# Self-Test: What Makes a Nanobody Fit a MarR Family Regulator?

The target is a MarR family transcriptional regulator from Actinomycetes, possibly only one domain of the full protein. Proteins of this family bind DNA through a winged helix-turn-helix fold. The binder is a nanobody, a single antibody domain that meets its target mainly through three loops, CDR1, CDR2 and CDR3. Residues are numbered sequentially along each chain, not by an antibody scheme.

Target sequence: MTQLHVMRARQLFRDLGLHPGHELLMMYLWDTGPRRQSDLAAAFDTDSASMTRTVQRLERAGFVRRRPDPSDGRATLVETTPAGMALRGQVEKLWADLEDVTTGDMTQDERRVLLHGLERVEDNLAARQRPDPASAD

Starting binder sequence: QVQLAETGGGLVQPGGARTLSCAASESGIRFDYMGWYRQAPGKPRELVAEIDSDGSPFYGDSLKGRFTISRDNAANTVNLQMNNLAPEDTALYYCNAETYEDGRFYEYWGQGTQVTVSS

The two are predicted to dock like this:
């Protein structure tokens, strides 16, 4: 993705009410279901205070809610709301529209390379704990 | 290297007003959020107000409409107008800014400016 396409994607997500990075956290929750806030912090390689602020912002937007984890009352579960689940279709359509604008004539092999690159971005945001430094970036 | 510099703290009488200001050292960074937190002695740090890049503010529950946050994206500054100050507003006030770059959230904090409301 070029810098121009990243900037355009950010604006399109902002039109849905999603700040940069928030769309990826929502996608993670759509795939995994409810998660402990500490697990989210680890997955996105961010500290607990930062993740708390991000979750609070998504909660204020109406896309997630927090509740005590029934298996451990010291832990907080984060889960999508009905509005947050409805947002999934809009985000998926936005990505499909963006792909059409940027990849219209692309072959299957070219699309596969692009999808692999996006997957690597997703992996970085999932915040694999600092593994072997030679494999980072 | 982003640094945040707070100004405007000091001693104020109950019922008085203060404007806190915070400037970022780097003008080319677009912060997704800028805001103010405060910490009174013996208490945890709490959100006072934050404001996103579109100018949409959010206020902590304890303010009762007495504070107004604003930002200037071109100057990378954030201001907090505090009115009708009371002794419970005595705290160290911290400027905060956040951005998302290269798959990461980056968070910046000022050193804090003291506001003291004498009772």
């Amino acid at each position: 993705m070029t810098q121009l396409h990243v900037m355009r994607a950010r604006q399109l997500f902002r039109d849905l009410g999603l700040h940069p990075g928030h769309e990826l956290l929502m996608m993670y929750l759509w795939d995994t279901g409810p998660r402990r806030q500490s697990d989210l912090a680890a997955a996105f390689d961010t500290d607990s205070a930062s993740m708390t602020r991000t979750v609070q912002r998504l909660e204020r937007a109406g896309f997630v809610r927090r509740r005590p984890d029934p298996s451990d009352g010291r832990a907080t579960l984060v889960e999508t709301t009905p509005a947050g689940m409805a947002l999934r279709g809009q985000v998926e359509k936005l990505w499909a529209d963006l792909e059409d604008v940027t990849t219209g004539d692309m072959t299957q092999d070219e699309r596969r390379v692009l999808l692999h690159g996006l997957e690597r971005v997703e992996d970085n945001l999932a915040a694999r704990q600092r593994p072997d430094p030679a494999s980072a970036d | 290297q982003v640094q945040l510099a707070e100004t405007g703290g000091g001693l104020v009488q109950p019922g008085g007003a203060r404007t806190l200001s915070c400037a970022a050292s780097e003008s080319g960074i677009r912060f997704d959020y800028m805001g103010w937190y405060r910490q009174a002695p013996g208490k945890p740090r709490e959100l006072v107000a934050e404001i996103d890049s579109d100018g949409s503010p959010f206020y902590g529950d304890s303010l009762k409409g007495r504070f107004t946050i604003s930002r200037d994206n071109a100057a990378n500054t954030v201001n907090l107008q505090m009115n009708n100050l009371a002794p419970e507003d005595t705290a160290l006030y911290y400027c905060n800014a956040e951005t998302y770059e290269d798959g990461r959230f980056y968070e910046y904090w000022g050193q804090g400016t003291q506001v003291t409301v004498s009772s």

The site on the target is rich in positive charge. Its helices contribute Arg10, Arg14, Arg53, Arg57, Arg60 and Arg120, along with His22, Leu24, Phe44, Ser50, Thr54, Val113 and Gly117. Its loops add His19, Pro20, Gly21, Asp45, Thr46 and Asp47. The starting binder faces this surface with acidic and aromatic side chains.

No laboratory measurement stands behind what follows: the structures are computed, and each effect is called from how a structure prediction model scores the interface. Every variant is built on the current lead, which at first is the starting binder.

1. What happens when two binder residues lose their character together, an aromatic in CDR1 and an acid in CDR3, through Tyr33→Thr/Glu98→Gln?
Result: Predicted affinity decreases sharply, and the current lead stays. In the lead, Tyr33 rests against target His19 and Arg57, while Glu98 forms salt bridges with target Arg53 and Arg57. The variant gives no trustworthy placement, so its new contacts cannot be read. Losing an aromatic surface and a negative charge beside arginines may both matter, but this pair cannot separate them.

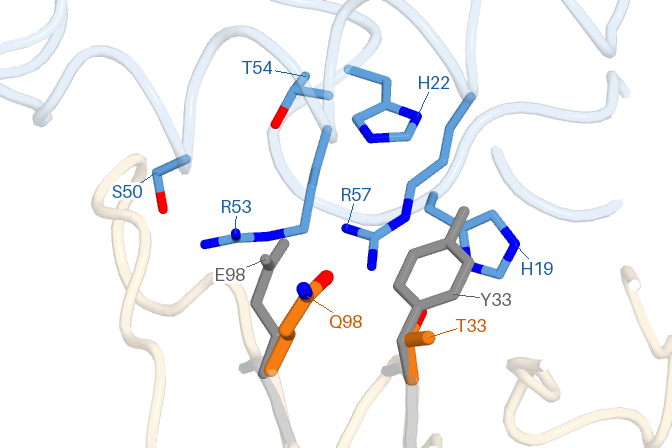
Tyr33→Thr/Glu98→Gln laid onto the earlier design's pose, with the old side chains gray, the new ones orange and target residues including His19, Arg53 and Arg57 blue. Dashes in these pictures mark polar contacts in a single prediction; a bond that most other predictions lack is treated as absent in the text.

2. Glu98 in CDR3 can also be tested alone. What does Glu98→Tyr do, trading a charge for an aromatic ring?
Result: This variant scores far below the current lead, which is kept. Glu98 makes salt bridges with target Arg53 and Arg57, and the model finds no reliable pose once tyrosine replaces it. A likely reason is that tyrosine, though large, has no negative charge to offer the two arginines.

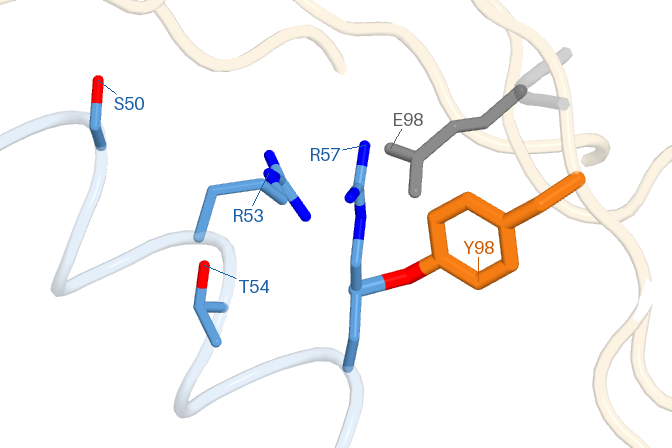
Glu98→Tyr in CDR3, with target residues Ser50, Arg53, Thr54 and Arg57.

3. In CDR2, what follows from reversing a charge with Asp54→Arg?
Result: The replacement is predicted to be deleterious, so Asp54 remains. It holds a salt bridge with target Arg14. The new arginine still reaches that residue, with its side chain hydrogen-bonded to the backbone of Arg14 and lying against it. The inference is that these contacts do not make up for an attraction lost and two positive charges brought together.

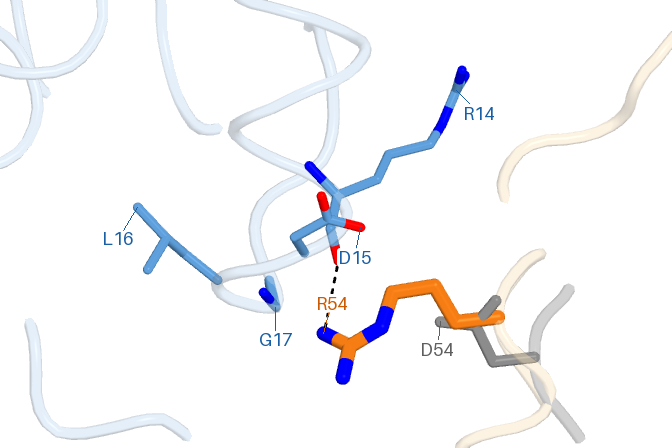
Asp54→Arg in CDR2, with target residues Arg14, Asp15, Leu16 and Gly17.

4. At the CDR3 position Tyr100, does a greasy but non-aromatic side chain serve as well? The variant is Tyr100→Ile.
Result: No; it is predicted to destabilize the complex strongly, and the lead is unchanged. Tyr100 lies against target Pro20 and Gly21, whereas isoleucine only grazes them. The binder also settles differently: Asp32 gains a salt bridge with target Arg14, and Phe105 trades Gly21 for Thr46 and Thr54. These gains do not rescue the variant, perhaps because isoleucine lacks the broad, flat face of an aromatic ring.

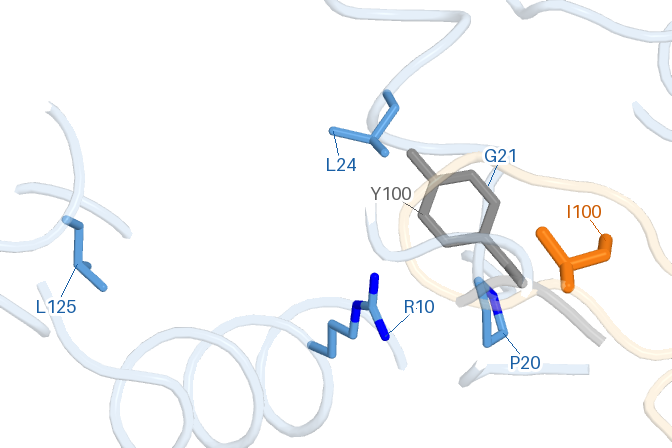
Tyr100→Ile in CDR3, with target residues Arg10, Pro20, Gly21, Leu24 and Leu125.

5. Next door, what does a long, positively charged side chain do in Thr99→Lys?
Result: Predicted affinity falls a long way, and Thr99 is retained. Threonine has no lasting contact with the target, and the lysine variant yields no dependable pose. The contacts therefore do not explain the loss. An added positive charge near an arginine-rich surface is one possible cause, but only a possible one.

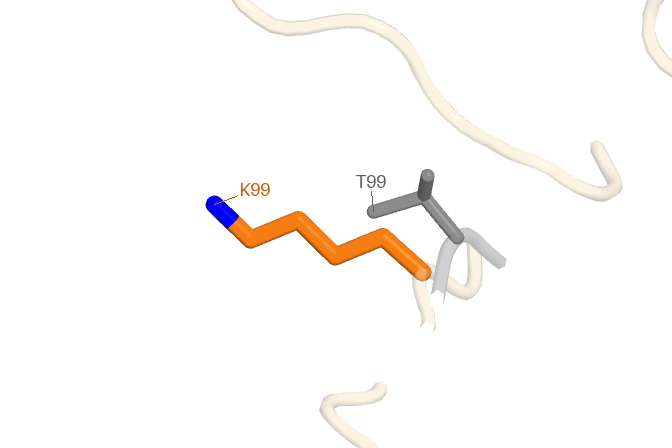
Thr99→Lys in CDR3, where no target residue is close enough to be drawn.

6. Late in CDR3, what if an acid is kept but shortened, as in Glu107→Asp?
Result: The variant scores above the current lead and becomes the new one, so Asp107 is carried forward. Both acids form a salt bridge with target Arg53, and both sit near the like-charged target Asp47. The binder's pose shifts slightly or otherwise resettles, but the listed contacts at this position are the same, so they do not show why the shorter acid is favored.

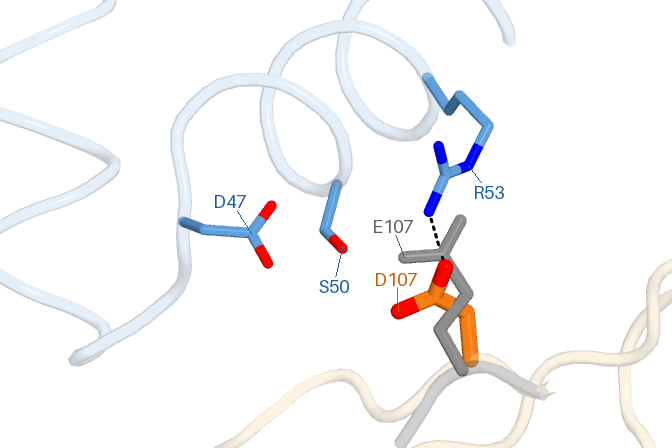
Glu107→Asp in CDR3, the old binder laid onto the new pose, with target residues Asp47, Ser50 and Arg53.

7. With Asp107 in place, what does the charge reversal Glu101→Arg do in the middle of CDR3?
Result: It is predicted to be neutral, and the lead keeps Glu101. The glutamate only brushes target Ala126, and the arginine only brushes His116 and Glu119. As the pose moves, Asp107 also comes to rest against target Arg53. A side chain with so little contact on either side of the swap probably has little influence.

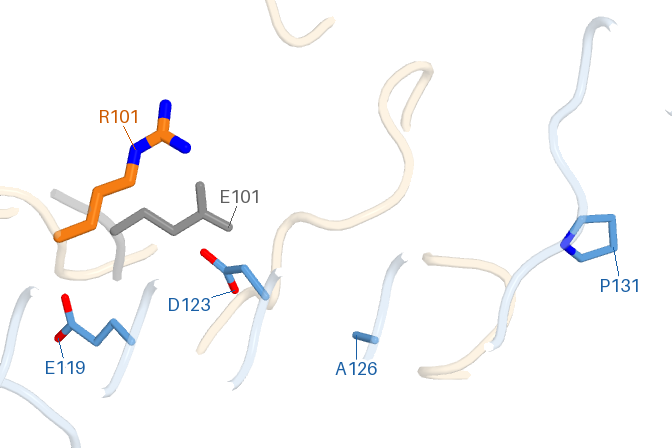
Glu101→Arg in CDR3, with target residues Glu119, Asp123, Ala126 and Pro131.

8. CDR2 already carries several acids. Does one more help, through Ser53→Glu?
Result: Predicted affinity is essentially unchanged, so Ser53 stays. The serine has slight contact with target Arg14 and His19, and the glutamate has none that lasts, with some movement of the pose. Negative charge suits this surface in general, but here the new acid finds no stable partner, which may be why nothing is gained.

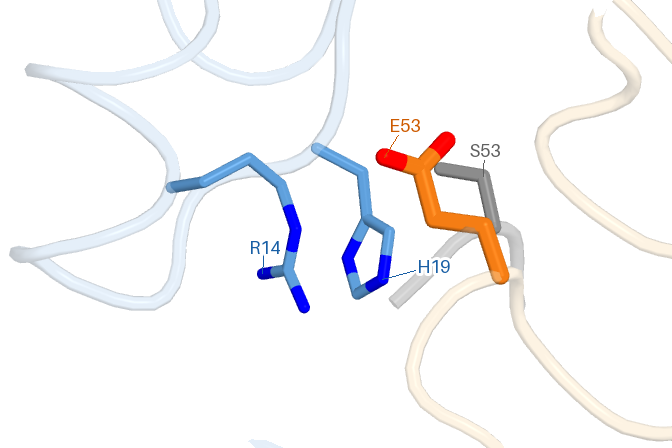
Ser53→Glu in CDR2, with target residues Arg14 and His19.

9. Shortening an acid can also be tried in CDR2. What does Glu50→Asp do?
Result: The variant scores far below the current lead, and Glu50 is kept. Glutamate forms salt bridges with both target Arg57 and Arg60, while the aspartate variant has no credible pose. Since the charge is the same, the likely difference is length: the shorter side chain may not serve both arginines.

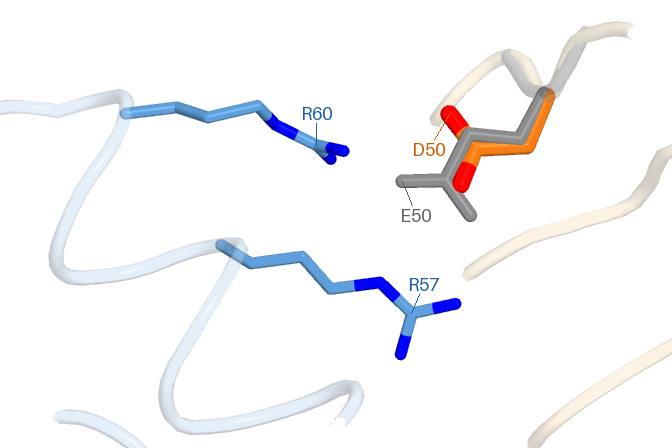
Glu50→Asp in CDR2, laid onto the earlier design's pose, with target residues Arg57 and Arg60.

10. In CDR1, what comes of turning a positive charge negative with Arg30→Asp?
Result: The replacement is predicted to be neutral, and the lead still has Arg30. This arginine sits near the like-charged target Arg14. Aspartate removes that clash of charge but makes no lasting contact of its own, and as the pose adjusts, Tyr33 no longer rests against target His22. The relief and the loss may roughly cancel.

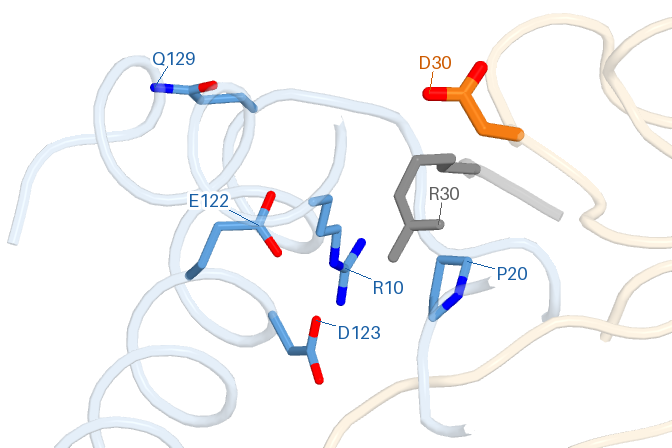
Arg30→Asp in CDR1, with target residues Arg10, Pro20, Glu122, Asp123 and Gln129.

11. How does the complex respond when two CDR3 tyrosines change at once, Tyr100→Gly/Tyr108→His?
Result: The pair is predicted to be strongly deleterious, and neither change is carried forward. In the current lead, Tyr100 covers target Pro20, Gly21 and Leu24, and Tyr108 touches Pro131. Glycine leaves only faint contact with Arg10 and Pro20, and His108 has no stable partner. Loss of aromatic surface is a plausible cause, though the two positions are not tested apart.

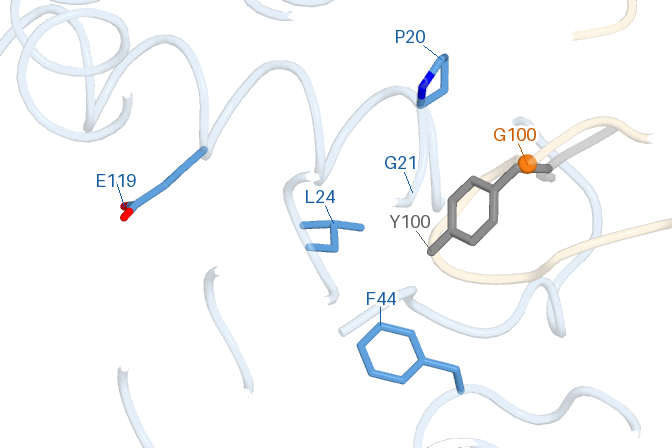
Tyr100→Gly in CDR3, with target residues Pro20, Gly21, Leu24, Phe44 and Glu119.

12. What if one CDR3 acid becomes basic while an aromatic becomes acidic, in Glu98→Arg/Phe105→Asp?
Result: Predicted affinity decreases by a large margin, and the lead holds. Glu98 has its salt bridges with target Arg53 and Arg57, and Phe105 rests against Gly21, Thr46 and Thr54. No reliable pose emerges for the variant. Arginine facing arginines would be expected to repel, but the share due to Phe105 cannot be separated.

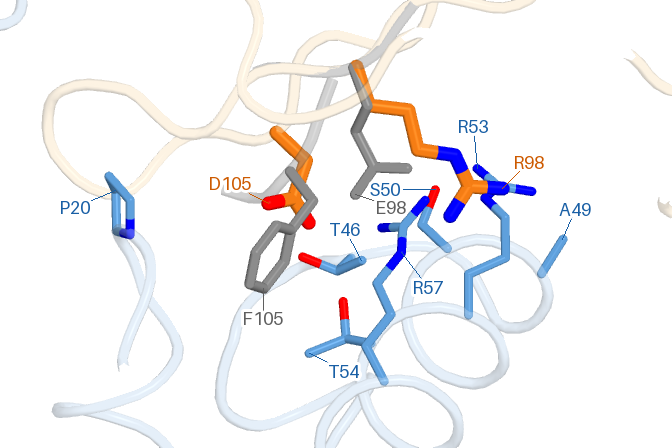
Glu98→Arg/Phe105→Asp laid onto the earlier design's pose, with target residues including Pro20, Thr46, Arg53, Thr54 and Arg57.

13. Consider one replacement in CDR1 and one in CDR2, Arg30→Phe/Asp52→Asn. Can a new aromatic offset a lost charge?
Result: The variant is predicted to destabilize the complex strongly, and the lead is unchanged. Phe30 now lies against target Arg14, where Arg30 was merely a like-charged neighbor. Asn52 keeps the hydrogen bond and the close contact that Asp52 has with target His19. The listed contacts thus give no reason for the drop; the lost negative charge is one candidate, unproven because the edits came together.

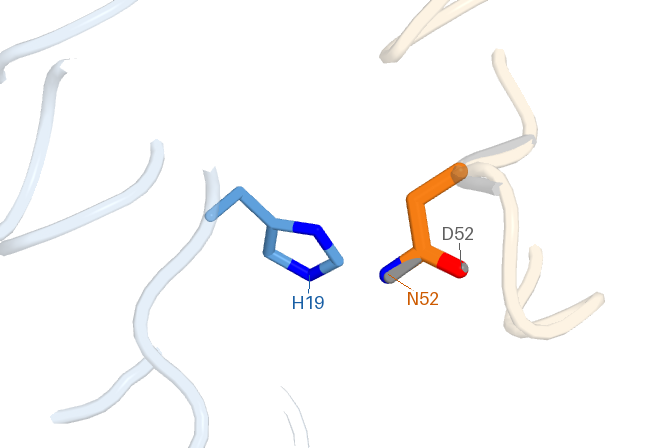
Asp52→Asn in CDR2, the old binder laid onto the new pose, with target residue His19.

14. At the edge of CDR1, what does the more polar side chain of Ile29→His do?
Result: It scores level with the current lead, which keeps Ile29. Isoleucine touches target Pro131, and histidine makes no lasting contact after the pose resettles. That this loss costs nothing noticeable suggests the contact contributes little.

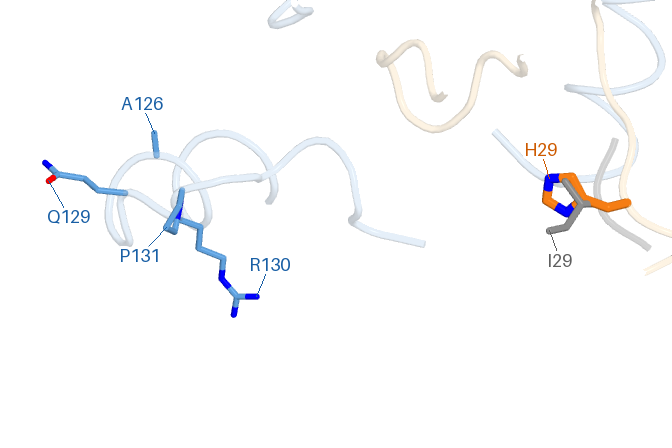
Ile29→His in CDR1, with target residues Ala126, Gln129, Arg130 and Pro131.

15. Two CDR3 positions become phenylalanine in Tyr100→Phe/Gly103→Phe. One keeps its ring; the other gains one. What is the effect?
Result: The pair is predicted to be beneficial and becomes the current lead, alongside Asp107. Phe100 still covers target Pro20, Gly21 and Leu24, and its backbone gains a hydrogen bond to Arg10. Gly103 only grazes Phe44, whereas Phe103 lies against Val113, Gly117 and Arg120. The pose shifts, and the binder's framework Tyr37 now meets Arg53. Added aromatic surface at 103 is a reasonable explanation, but the two edits are not separated.

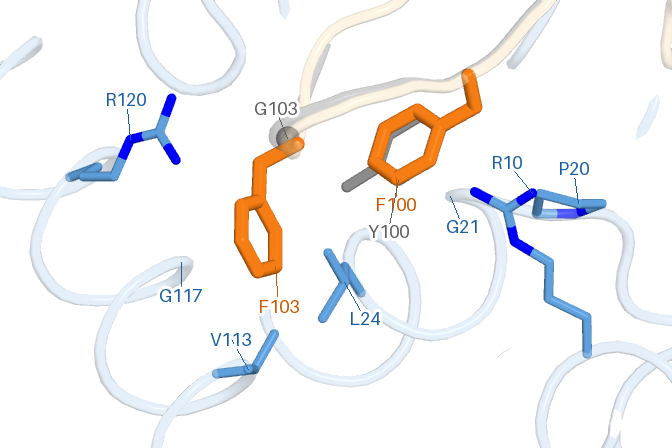
Tyr100→Phe/Gly103→Phe, the old binder laid onto the new pose, with target residues Arg10, Pro20, Gly21, Leu24, Val113, Gly117 and Arg120.

16. Does adding a hydroxyl to another CDR3 ring, in Phe105→Tyr, make a difference?
Result: Yes; predicted affinity decreases, and Phe105 is retained. The phenylalanine rests against target Gly21 and Thr54. Tyrosine keeps Thr54 but exchanges Gly21 for Thr46, and Tyr37 loses its contact with Arg53. The more polar ring may suit this spot less well.

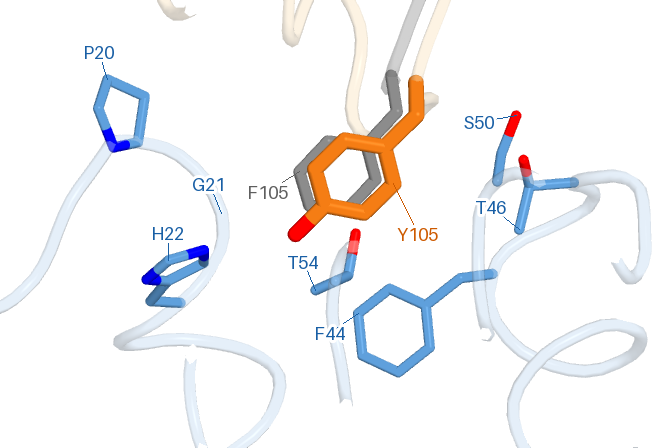
Phe105→Tyr in CDR3, with target residues including Pro20, Gly21, Thr46 and Thr54.

17. What do two replacements do in CDR1 and CDR3 together, Arg30→Pro/Glu101→Arg?
Result: The variant is predicted to be neutral, and neither change is adopted. In this lead, Arg30 has no lasting contact and Glu101 only skims target Arg10. Neither new side chain finds a stable partner, which fits positions that carry little of the interface.

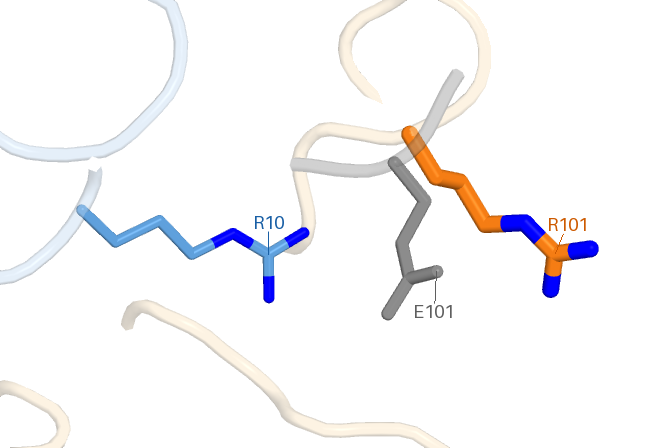
Glu101→Arg in CDR3, with target residue Arg10.

The best design overall is therefore the start with Glu107→Asp, Tyr100→Phe and Gly103→Phe. It is predicted to bind better than the start, with moderate confidence in its modelled interface.

Final binder sequence: QVQLAETGGGLVQPGGARTLSCAASESGIRFDYMGWYRQAPGKPRELVAEIDSDGSPFYGDSLKGRFTISRDNAANTVNLQMNNLAPEDTALYYCNAETFEDFRFYDYWGQGTQVTVSS

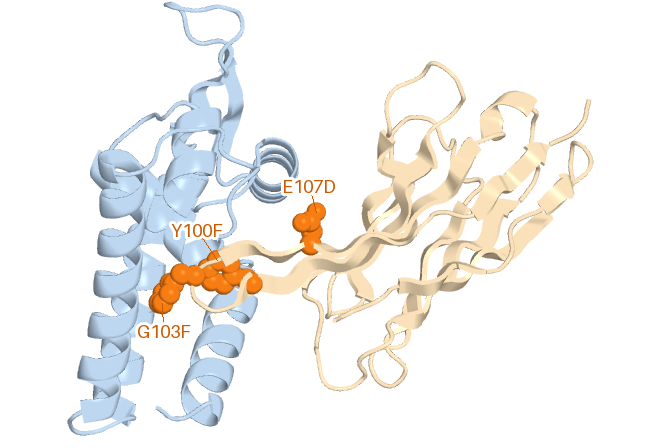
The whole final complex, with the target pale blue, the binder pale orange and the side chains that differ from the start shown as orange spheres.

What does this target want from a binder? Above all, the predictions favor acids placed against its arginines. Glu98 faces Arg53 and Arg57, and every replacement tried there fares far worse, though only tyrosine is tested alone. Glu50 faces Arg57 and Arg60 and appears to need its full length. Asp54 pairs with Arg14, and arginine is a poor substitute. At 107 an acid facing Arg53 is again present, but the shorter aspartate is preferred. Acid length is thus a matter for each position, not a general rule. Asp52 is best kept, with doubt, since its only test was shared with Arg30→Phe.

The second need is aromatic surface in CDR3. Position 100 favors a ring over Pro20, Gly21 and Leu24; isoleucine fails alone, and glycine fails in a pair. Phenylalanine at 105 is preferred to tyrosine. Phenylalanine at 103, reaching Val113, Gly117 and Arg120, looks useful, but its benefit is not separated from that of Phe100. Tyr33 is worth keeping on similar, unseparated evidence.

What the predictions warn against is removing or reversing the acids that pair with arginines, shrinking the ring at 100, and placing lysine at 99, for reasons the contacts leave open. Positions 29, 53 and 101 tolerate the changes tried, as does 30 with aspartate or proline, so they offer room for variation but little sign of gain.